The target was a CRM domain-containing protein from Thermofilaceae.

Target sequence: MRGGSRLRKLLRLPQGFITARTTSQTMSSSVFQRKDVPVVNVGKKGLDEGVIEEINNILESRGIVKVKLLKNFRETYGLSPEEVAVIISQRLGAEILGVRGFVIAFRKRRAA

Starting nanobody, numbered sequentially along its chain: QVQLVESGGGLVQPGGSLRLSCAASGSPIRHYTVGWYRQAPGEQRESVASMDPFGGTKYADSVKGRFTISRDNAKNTVALQMNSLKPEDTAVYYCHAARVRGLVRFDYWGQGTQVTVSS

This is the structural model for those sequences.
Amino acid sequence: MRGGSRLRKLLRLPQGFITARTTSQTMSSSVFQRKDVPVVNVGKKGLDEGVIEEINNILESRGIVKVKLLKNFRETYGLSPEEVAVIISQRLGAEILGVRGFVIAFRKRRAA
Amino acid sequence: QVQLVESGGGLVQPGGSLRLSCAASGSPIRHYTVGWYRQAPGEQRESVASMDPFGGTKYADSVKGRFTISRDNAKNTVALQMNSLKPEDTAVYYCHAARVRGLVRFDYWGQGTQVTVSS
Repeated sequence: MRGGSRLRKLLRLPQGFITARTTSQTMSSSVFQRKDVPVVNVGKKGLDEGVIEEINNILESRGIVKVKLLKNFRETYGLSPEEVAVIISQRLGAEILGVRGFVIAFRKRRAA
Repeated sequence: QVQLVESGGGLVQPGGSLRLSCAASGSPIRHYTVGWYRQAPGEQRESVASMDPFGGTKYADSVKGRFTISRDNAKNTVALQMNSLKPEDTAVYYCHAARVRGLVRFDYWGQGTQVTVSS
């Protein structure tokens, strides 16, 4: 699965554009196996202010976070993990490291 | 697959208010990031306000504090409350709905409604 054509259309949003890319099948697996990466669980309340603040605080303090979409979230909202990843990235300016099942990994965006 | 129809545009005096409405059909908008864009003659279309599926909003700096986006998923509608209107708000306003699936953006646009702020 070559990555050269993974993104044929760049996303352009009101505050600029963000590139969301699929990773290779193996690139993100080490992040998802690490137990030292904090995990924020997201339930039926969705991405309320508290959840967003918790994710942001972890990104600021640790540089990396995993977000787990719980069953009741999935049943309530019906959004794919990829869609949720883009929404969180747009809200926080976080870099998407990848998606594995219903877990999304983010890194704090590096200063240019 | 999503059809958007704007209404509520018109002529208003500076300092006045208008409420734009956007009726969506074809699919429920609950999963979409919805928003309003505007375009004045000779200008590029610019984002005015947006709301993601979880209610997170963003506004252009030029409209913050004056405009409020809302949506009603049960009625499948999007609204823009515009207060303290200025002549520079004169533009065609477009309803927009977007959804990202597998890194591909799918966009739907309305036909636009004219807002004119003038004495």

All structures and outcomes here were computed, and none was measured in an experiment.

## Candidate 1: positions 54 and 103

Swapped into the starting binder, tyrosine in place of Phe54 and phenylalanine in place of Leu103 severely impaired predicted binding. Phe54, in CDR2, had nestled among the target's Gly46, Leu47, Phe73, Tyr77, Leu79 and Ile87, whereas Leu103, in CDR3, had only grazed target Lys9. A hydroxyl may have been unwelcome in that largely nonpolar pocket, but no reliable complex emerged, and neither swap could be blamed alone. Both were dropped.

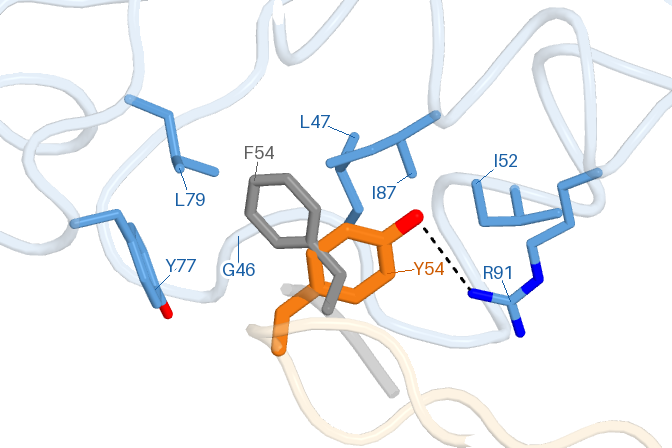
Tyrosine (orange) in place of Phe54 (gray), with target residues including Leu47, Tyr77, Leu79 and Ile87 in blue. Dashes in these pictures mark polar contacts in a single prediction; the text goes by what most predictions agree on, which may be fewer bonds.

## Candidate 2: positions 55 and 103

With arginine in place of Gly55 and glycine in place of Leu103, binding was predicted to improve. The binder shifted, and its position 103 exchanged a glancing contact with target Lys9 for a backbone hydrogen bond to target Glu82. In CDR2, Arg55 merely brushed target Arg91, as the glycine had. Added flexibility may have let CDR3 reach Glu82, although the swaps were not tested separately. This became the best design so far.

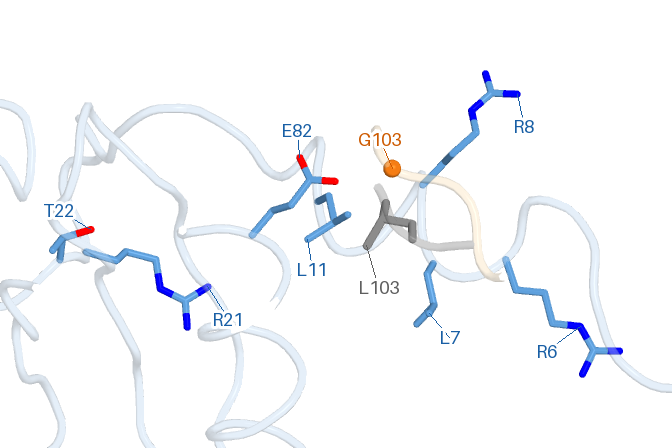
Glycine in place of Leu103, with target Arg8, Leu11 and Glu82.

## Candidate 3: positions 52 and 103

Checked in silico, tryptophan in place of Asp52 and tyrosine in place of Gly103 looked like a major downgrade. The binder docked differently. Trp52, in CDR2, lay against the target's Ile52, Ile87 and Arg91 but lacked the aspartate's salt bridge to Arg91. Tyr103 gave up the hydrogen bond to target Glu82, bonded backbone to backbone with target Thr23, and touched the target's Gln25, Glu82, Val86 and Ile96. The new contacts apparently did not repay the lost ones, and the swaps were discarded.

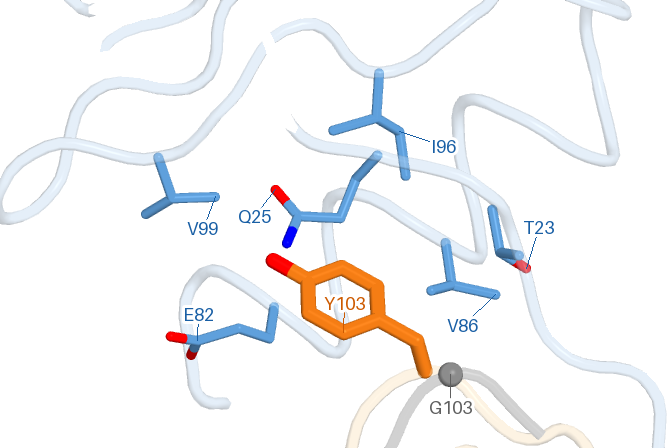
Tyrosine in place of Gly103, with the old binder overlaid on the new pose beside target Thr23, Gln25, Glu82 and Val86.

## Candidate 4: positions 52 and 56

Glycine in place of Asp52 and isoleucine in place of Gly56 gave a far looser predicted binder than the best design so far, with no dependable pose. Glycine could supply neither the salt bridge to target Arg91 nor the packing against target Ile87. Isoleucine also added bulk where CDR2 had skimmed Arg91. Either could have contributed, and neither was kept.

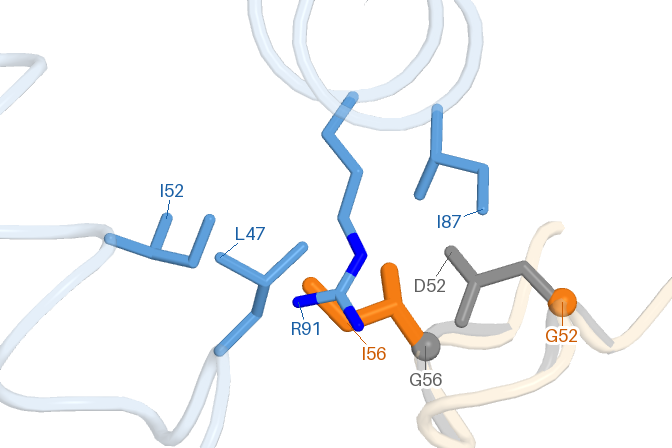
Isoleucine in place of Gly56 and glycine in place of Asp52, laid onto the earlier pose near target Ile87 and Arg91.

## Candidate 5: positions 52, 102 and 103

Introduced together, glutamate in place of Asp52, serine in place of Gly102 and glutamine in place of Gly103 sharply reduced modelled binding. No convincing complex formed, and the candidate was set aside. Glutamate preserved the charge that had paired with target Arg91, but its extra length may have spoiled the geometry. Both CDR3 glycines had made backbone hydrogen bonds to target Glu82, so a disturbed loop was another possible cause.

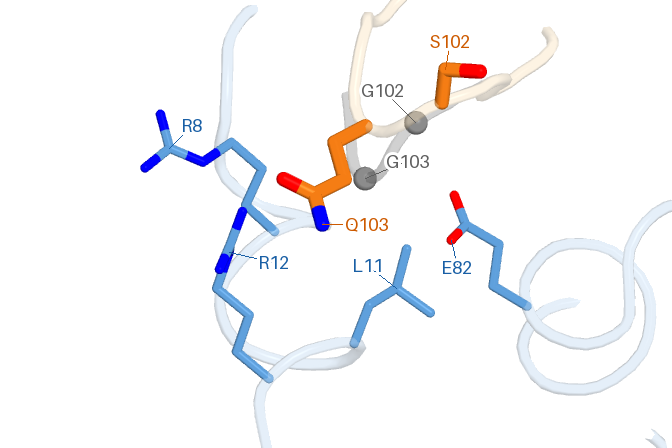
Glutamine in place of Gly103 and serine in place of Gly102, laid onto the earlier pose near target Leu11 and Glu82.

## Candidate 6: positions 30, 31 and 54

With glutamate in place of Arg30 and tyrosine in place of both His31 and Phe54, binding was predicted to weaken greatly. In CDR1, Arg30 had held no lasting contact, while His31 had bonded to the backbone of target Tyr77 and leaned on target Leu79. The candidate could not be placed reliably and was dropped. Tyr54 had now appeared in two large losses, which cast suspicion on it without isolating it.

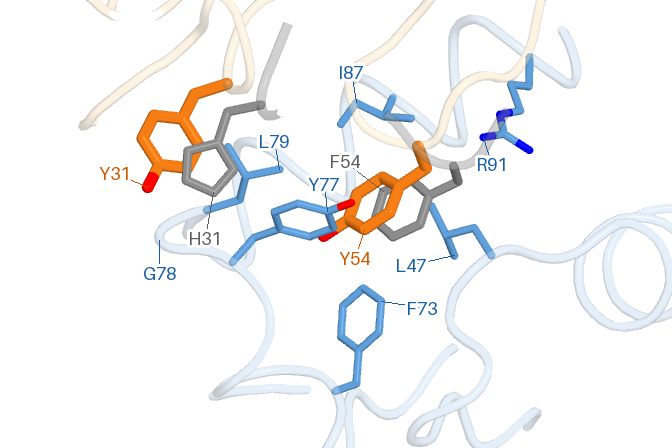
Tyrosines in place of Phe54 and His31, with target Phe73, Tyr77, Gly78 and Leu79.

## Candidate 7: positions 30, 102 and 103

In the calculation, isoleucine in place of Arg30, alanine in place of Gly102 and valine in place of Gly103 amounted to a steep downgrade. The binder moved, and both backbone hydrogen bonds to target Glu82 disappeared. Ile30 and Ala102 found no stable partner, and Val103 only brushed the target's Lys9 and Leu11. Branched valine plausibly resisted a backbone shape open to glycine. Candidate 2 remained the best design so far.

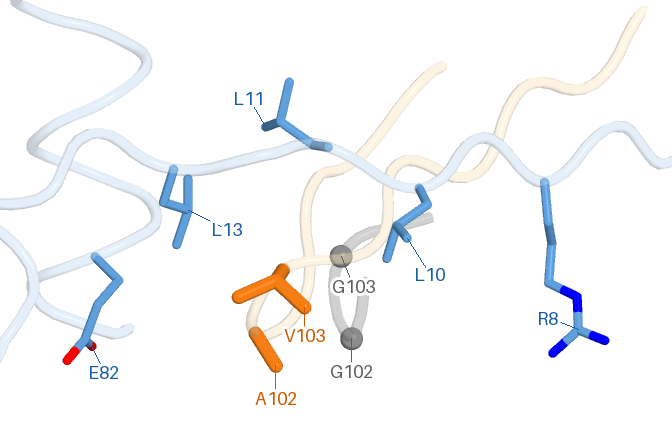
Valine in place of Gly103 and alanine in place of Gly102, with target Leu10, Leu11 and Glu82.

## Candidate 8: positions 30 and 31

Histidine in place of Arg30 and tyrosine in place of His31 made the binder neither clearly tighter nor looser in prediction. In a shifted pose, Tyr31 lost the hydrogen bond to target Tyr77 but rested on the target's Gly78 and Leu79, while His30 lightly touched Tyr77. The swaps were not carried forward. Their mildness suggested that candidate 6 had suffered more from Tyr54 or Glu30 than from Tyr31.

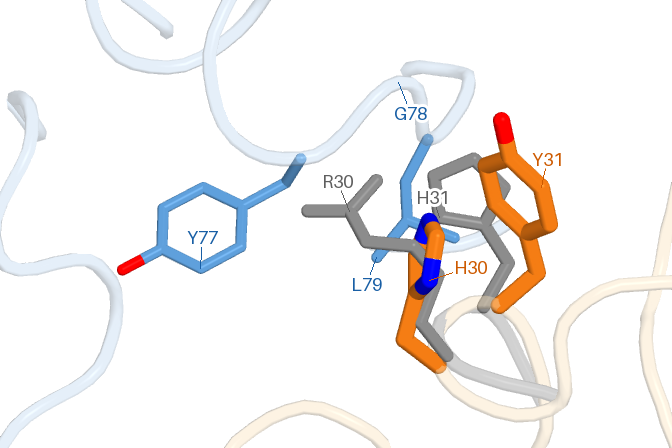
Tyrosine in place of His31 and histidine in place of Arg30, with the old binder overlaid on the new pose by target Tyr77, Gly78 and Leu79.

## Candidate 9: positions 99 and 100

Swapped into CDR3, glutamate in place of Arg99 and arginine in place of Val100 badly impaired computed binding. Arg99 had formed a salt bridge with target Glu83, and Val100 had sat against target Val86. The swaps would have set acid against acid and brought a charge to a nonpolar contact, which may explain why no credible pose was found. Neither was retained.

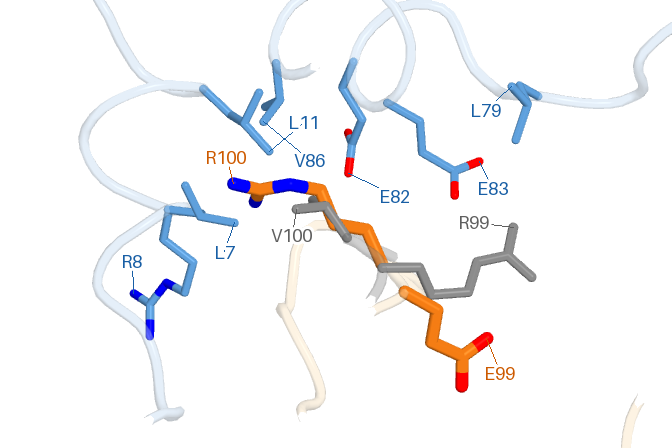
Arginine in place of Val100 and glutamate in place of Arg99, laid onto the earlier pose near target Glu82, Glu83 and Val86.

## Candidate 10: positions 55 and 99

When the binder carried lysine in place of Arg55 and aspartate in place of Arg99, expected binding fell steeply. Lysine conserved the charge at a position that scarcely met target Arg91. Aspartate reversed the charge facing target Glu83, making it the likelier cause. The docking was uncertain, and both swaps were dropped.

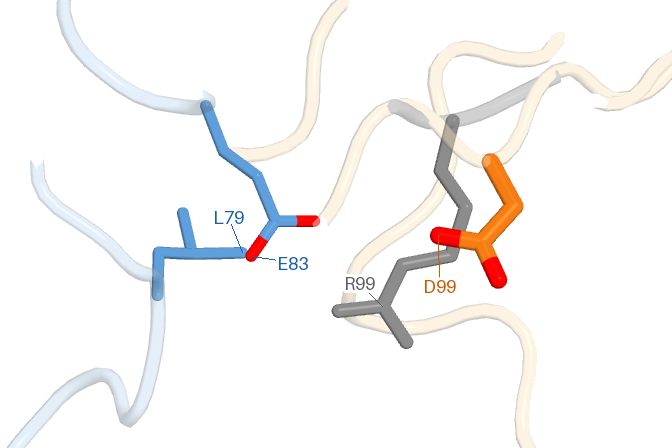
Aspartate in place of Arg99, laid onto the earlier pose near target Leu79 and Glu83.

## Candidate 11: positions 31, 102 and 105

Assessed in silico, proline in place of His31, arginine in place of Gly102 and tryptophan in place of Arg105 looked like an upgrade. Whereas Arg105 had rested on target Leu7, Trp105 spread across the target's Leu13, Phe17, Thr19, Val86 and Gln90, a partly nonpolar surface suited to a broad ring. Arg102 kept the backbone hydrogen bond to target Glu82, so glycine was dispensable there.

Pro31 only skimmed the target's Leu79 and Glu83, but as the binder shifted, its Arg30 took over the bond to target Tyr77 and its Val100 gained contact with target Glu82. Tryptophan offered a plausible explanation, though the gain belonged to the three swaps together. This became the best design so far.

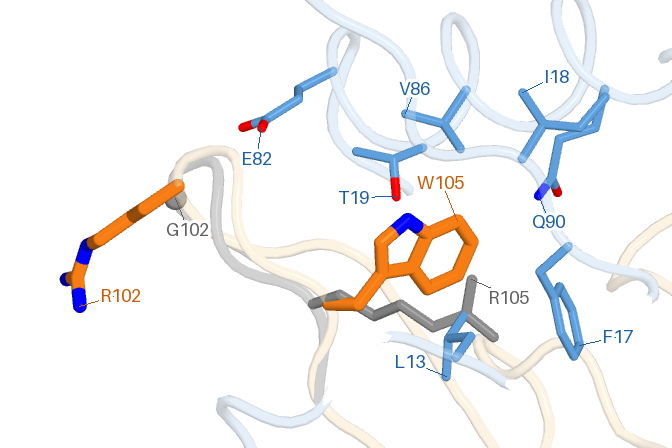
Tryptophan in place of Arg105 and arginine in place of Gly102, with the old binder overlaid on the new pose by target Leu13, Phe17, Glu82 and Val86.

## Candidate 12: positions 54, 55 and 105

Leucine in place of Phe54, tyrosine in place of Arg55 and proline in place of Trp105 were predicted to make a much looser binder. Leu54 retained the pocket contacts except target Gly46, and Tyr55 stayed marginal, but Pro105 lost all of tryptophan's packing. The pose shifted, costing the binder Arg30's bond to target Tyr77 and the contacts of Val100 and Arg102 with target Glu82. Losing tryptophan probably mattered, although leucine may also have filled the pocket less well. None was kept.

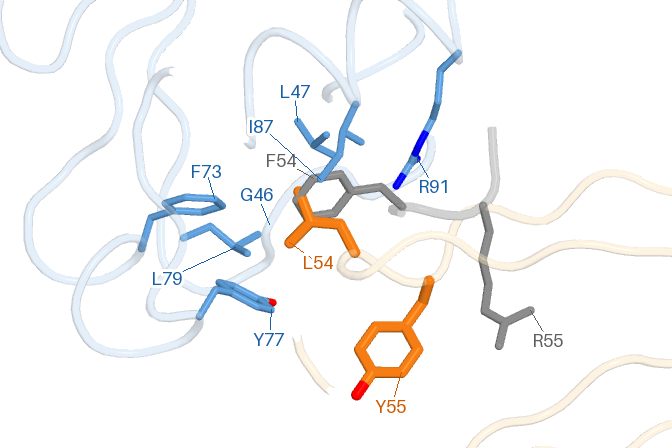
Leucine in place of Phe54 and tyrosine in place of Arg55, with target Leu47, Phe73, Ile87 and Arg91.

## Candidate 13: positions 52, 56 and 99

Put into the best design so far, phenylalanine in place of Asp52, asparagine in place of Gly56 and histidine in place of Arg99 greatly impaired predicted binding. Gly56 had contributed little contact, but the other two residues had formed the salt bridges to the target's Arg91 and Glu83. Nonpolar phenylalanine and shorter, mostly neutral histidine were unlikely to replace them. The candidate had no trustworthy pose and was discarded.

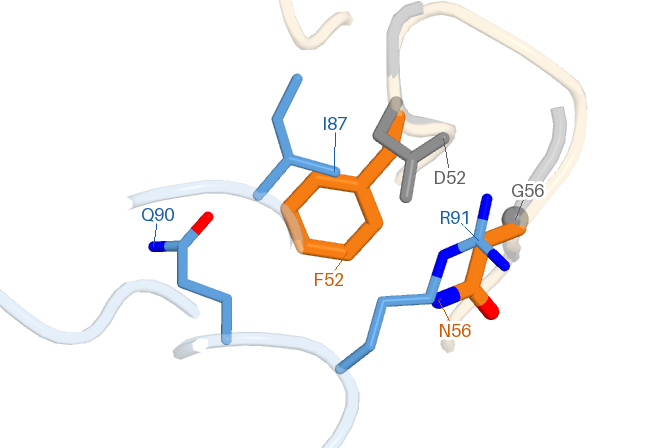
Phenylalanine in place of Asp52 and asparagine in place of Gly56, laid onto the earlier pose near target Ile87, Gln90 and Arg91.

## Candidate 14: positions 54, 100 and 108

With tryptophan in place of Phe54, isoleucine in place of Val100 and tryptophan in place of Tyr108, modelled binding weakened drastically. Each swap enlarged a side chain. Tyr108 had hardly reached the target's Gly4 and Ser5, so crowding seemed likelier in the Phe54 pocket or where Val100 met the target's Glu82 and Val86. No reliable structure was available to confirm this, and the swaps were dropped.

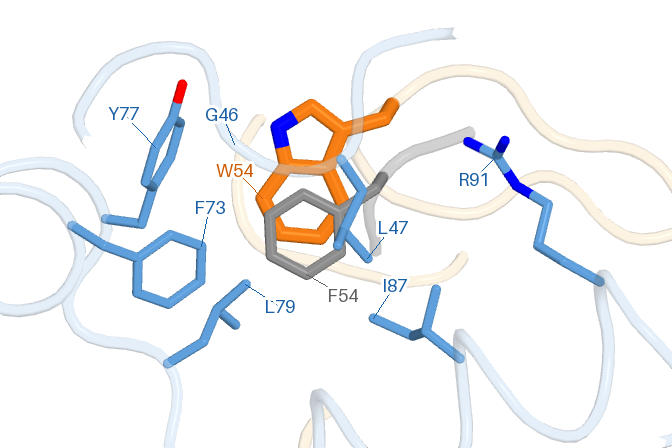
Tryptophan in place of Phe54, with target Leu47, Phe73, Tyr77 and Ile87.

## Candidate 15: positions 30, 33 and 52

By computation, lysine in place of Arg30, leucine in place of Thr33 and serine in place of Asp52 looked like a large step down. In CDR1, Arg30 had bonded to the backbone of target Tyr77, and Thr33 had touched target Phe17. Serine removed the charge facing target Arg91, a plausible cause given the earlier losses at this position. The binder found no settled orientation, and candidate 11 stayed the best design so far.

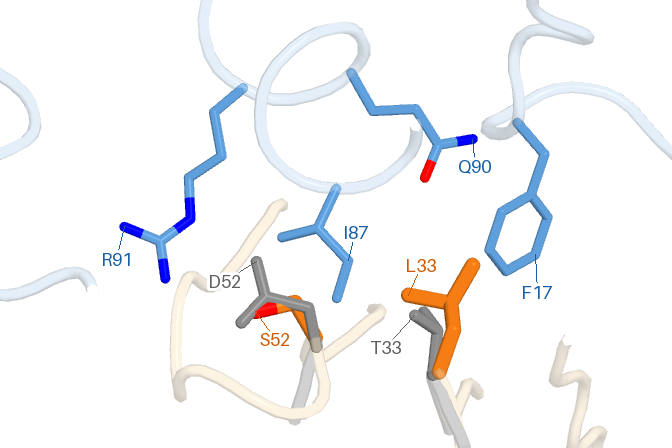
Serine in place of Asp52 and leucine in place of Thr33, laid onto the earlier pose near target Phe17, Ile87 and Arg91.

## Candidate 16: positions 30, 54 and 103

Tyrosine in place of Arg30, aspartate in place of Phe54 and tyrosine in place of Gly103 yielded a far looser binder in the model. Aspartate offered a charge to a hydrophobic pocket, where shedding water would be costly. The tyrosines also replaced residues that had hydrogen-bonded to the target's Tyr77 and Glu82. With no dependable complex, these explanations remained inferences, and nothing was carried forward.

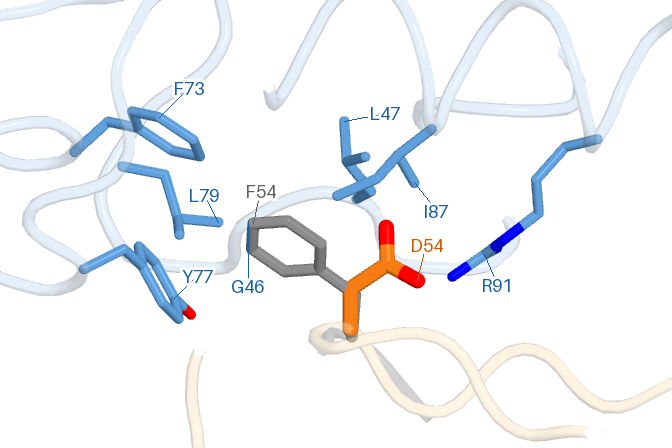
Aspartate in place of Phe54, laid onto the earlier pose among target Leu47, Phe73, Leu79 and Ile87.

## Candidate 17: positions 104, 106 and 107

Swapped into CDR3, threonine in place of Val104, valine in place of Phe106 and asparagine in place of Asp107 boosted predicted binding, and all were kept. The pose shifted. Thr104 grazed target Leu10, where valine had grazed both Lys9 and Leu10. Positions 106 and 107 lost their respective contacts with the target's Lys9 and Leu13, and binder Arg102 lost its bond to target Glu82. These contact changes did not explain the gain.

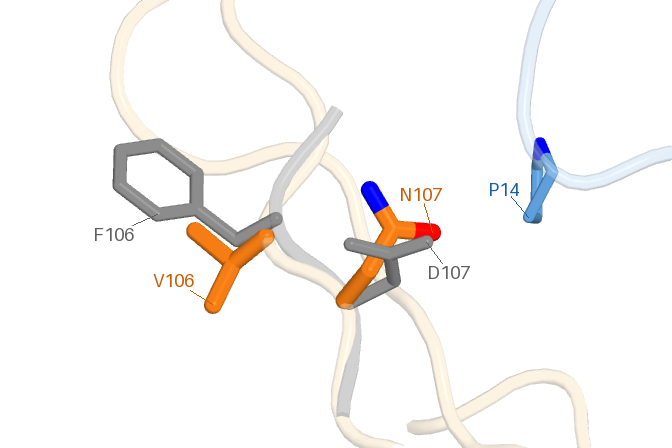
Asparagine in place of Asp107 and valine in place of Phe106, with the old binder overlaid on the new pose near target Pro14.

## What the predictions favored

Candidate 17 was the best design overall, predicted to bind far better than the start and with a confidently modelled interface. It combined the swaps of candidates 2, 11 and 17.

Final sequence: QVQLVESGGGLVQPGGSLRLSCAASGSPIRPYTVGWYRQAPGEQRESVASMDPFRGTKYADSVKGRFTISRDNAKNTVALQMNSLKPEDTAVYYCHAARVRRGTWVNYWGQGTQVTVSS

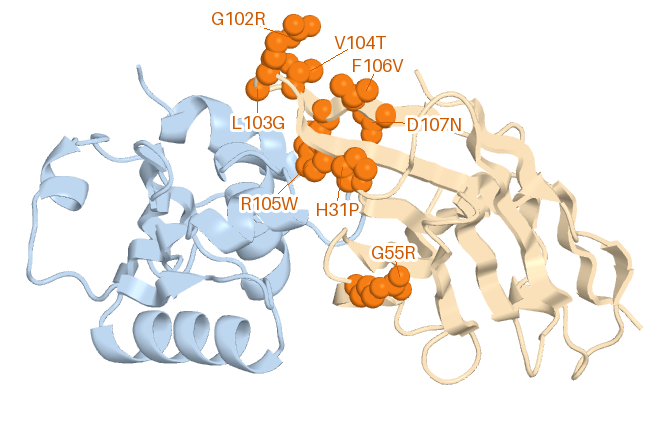
The final complex, with the target pale blue, the binder pale orange and side chains that differ from the start as orange spheres.

The predictions favored two aromatic anchors on the binder. Phe54 occupied the target pocket lined by Leu47, Phe73, Tyr77, Leu79 and Ile87, with binder Pro53 alongside. Trp105 finally covered the target's Leu10, Leu13, Pro14, Val86 and Gln90, sharing part of that surface with the binder's compact Val100. The binder's Ser47, Lys58 and His96 added contacts around target Pro14, Phe17 and Gln90, but were never varied.

They also favored complementary charges, with aspartate at 52 facing target Arg91 and arginine at 99 facing target Glu83, and a glycine at 103 whose backbone could reach target Glu82. Binder positions 30, 31, 55, 102, 104, 106 and 107 tolerated at least some change.

The changes to avoid were replacing Asp52, even with glutamate; removing or reversing the charge at 99; altering the size or polarity of Phe54; giving Gly103 a side chain; and putting proline in place of Trp105. Every candidate with one of these fared far worse in prediction, although each also carried other swaps, so the evidence was strongest where the pattern recurred.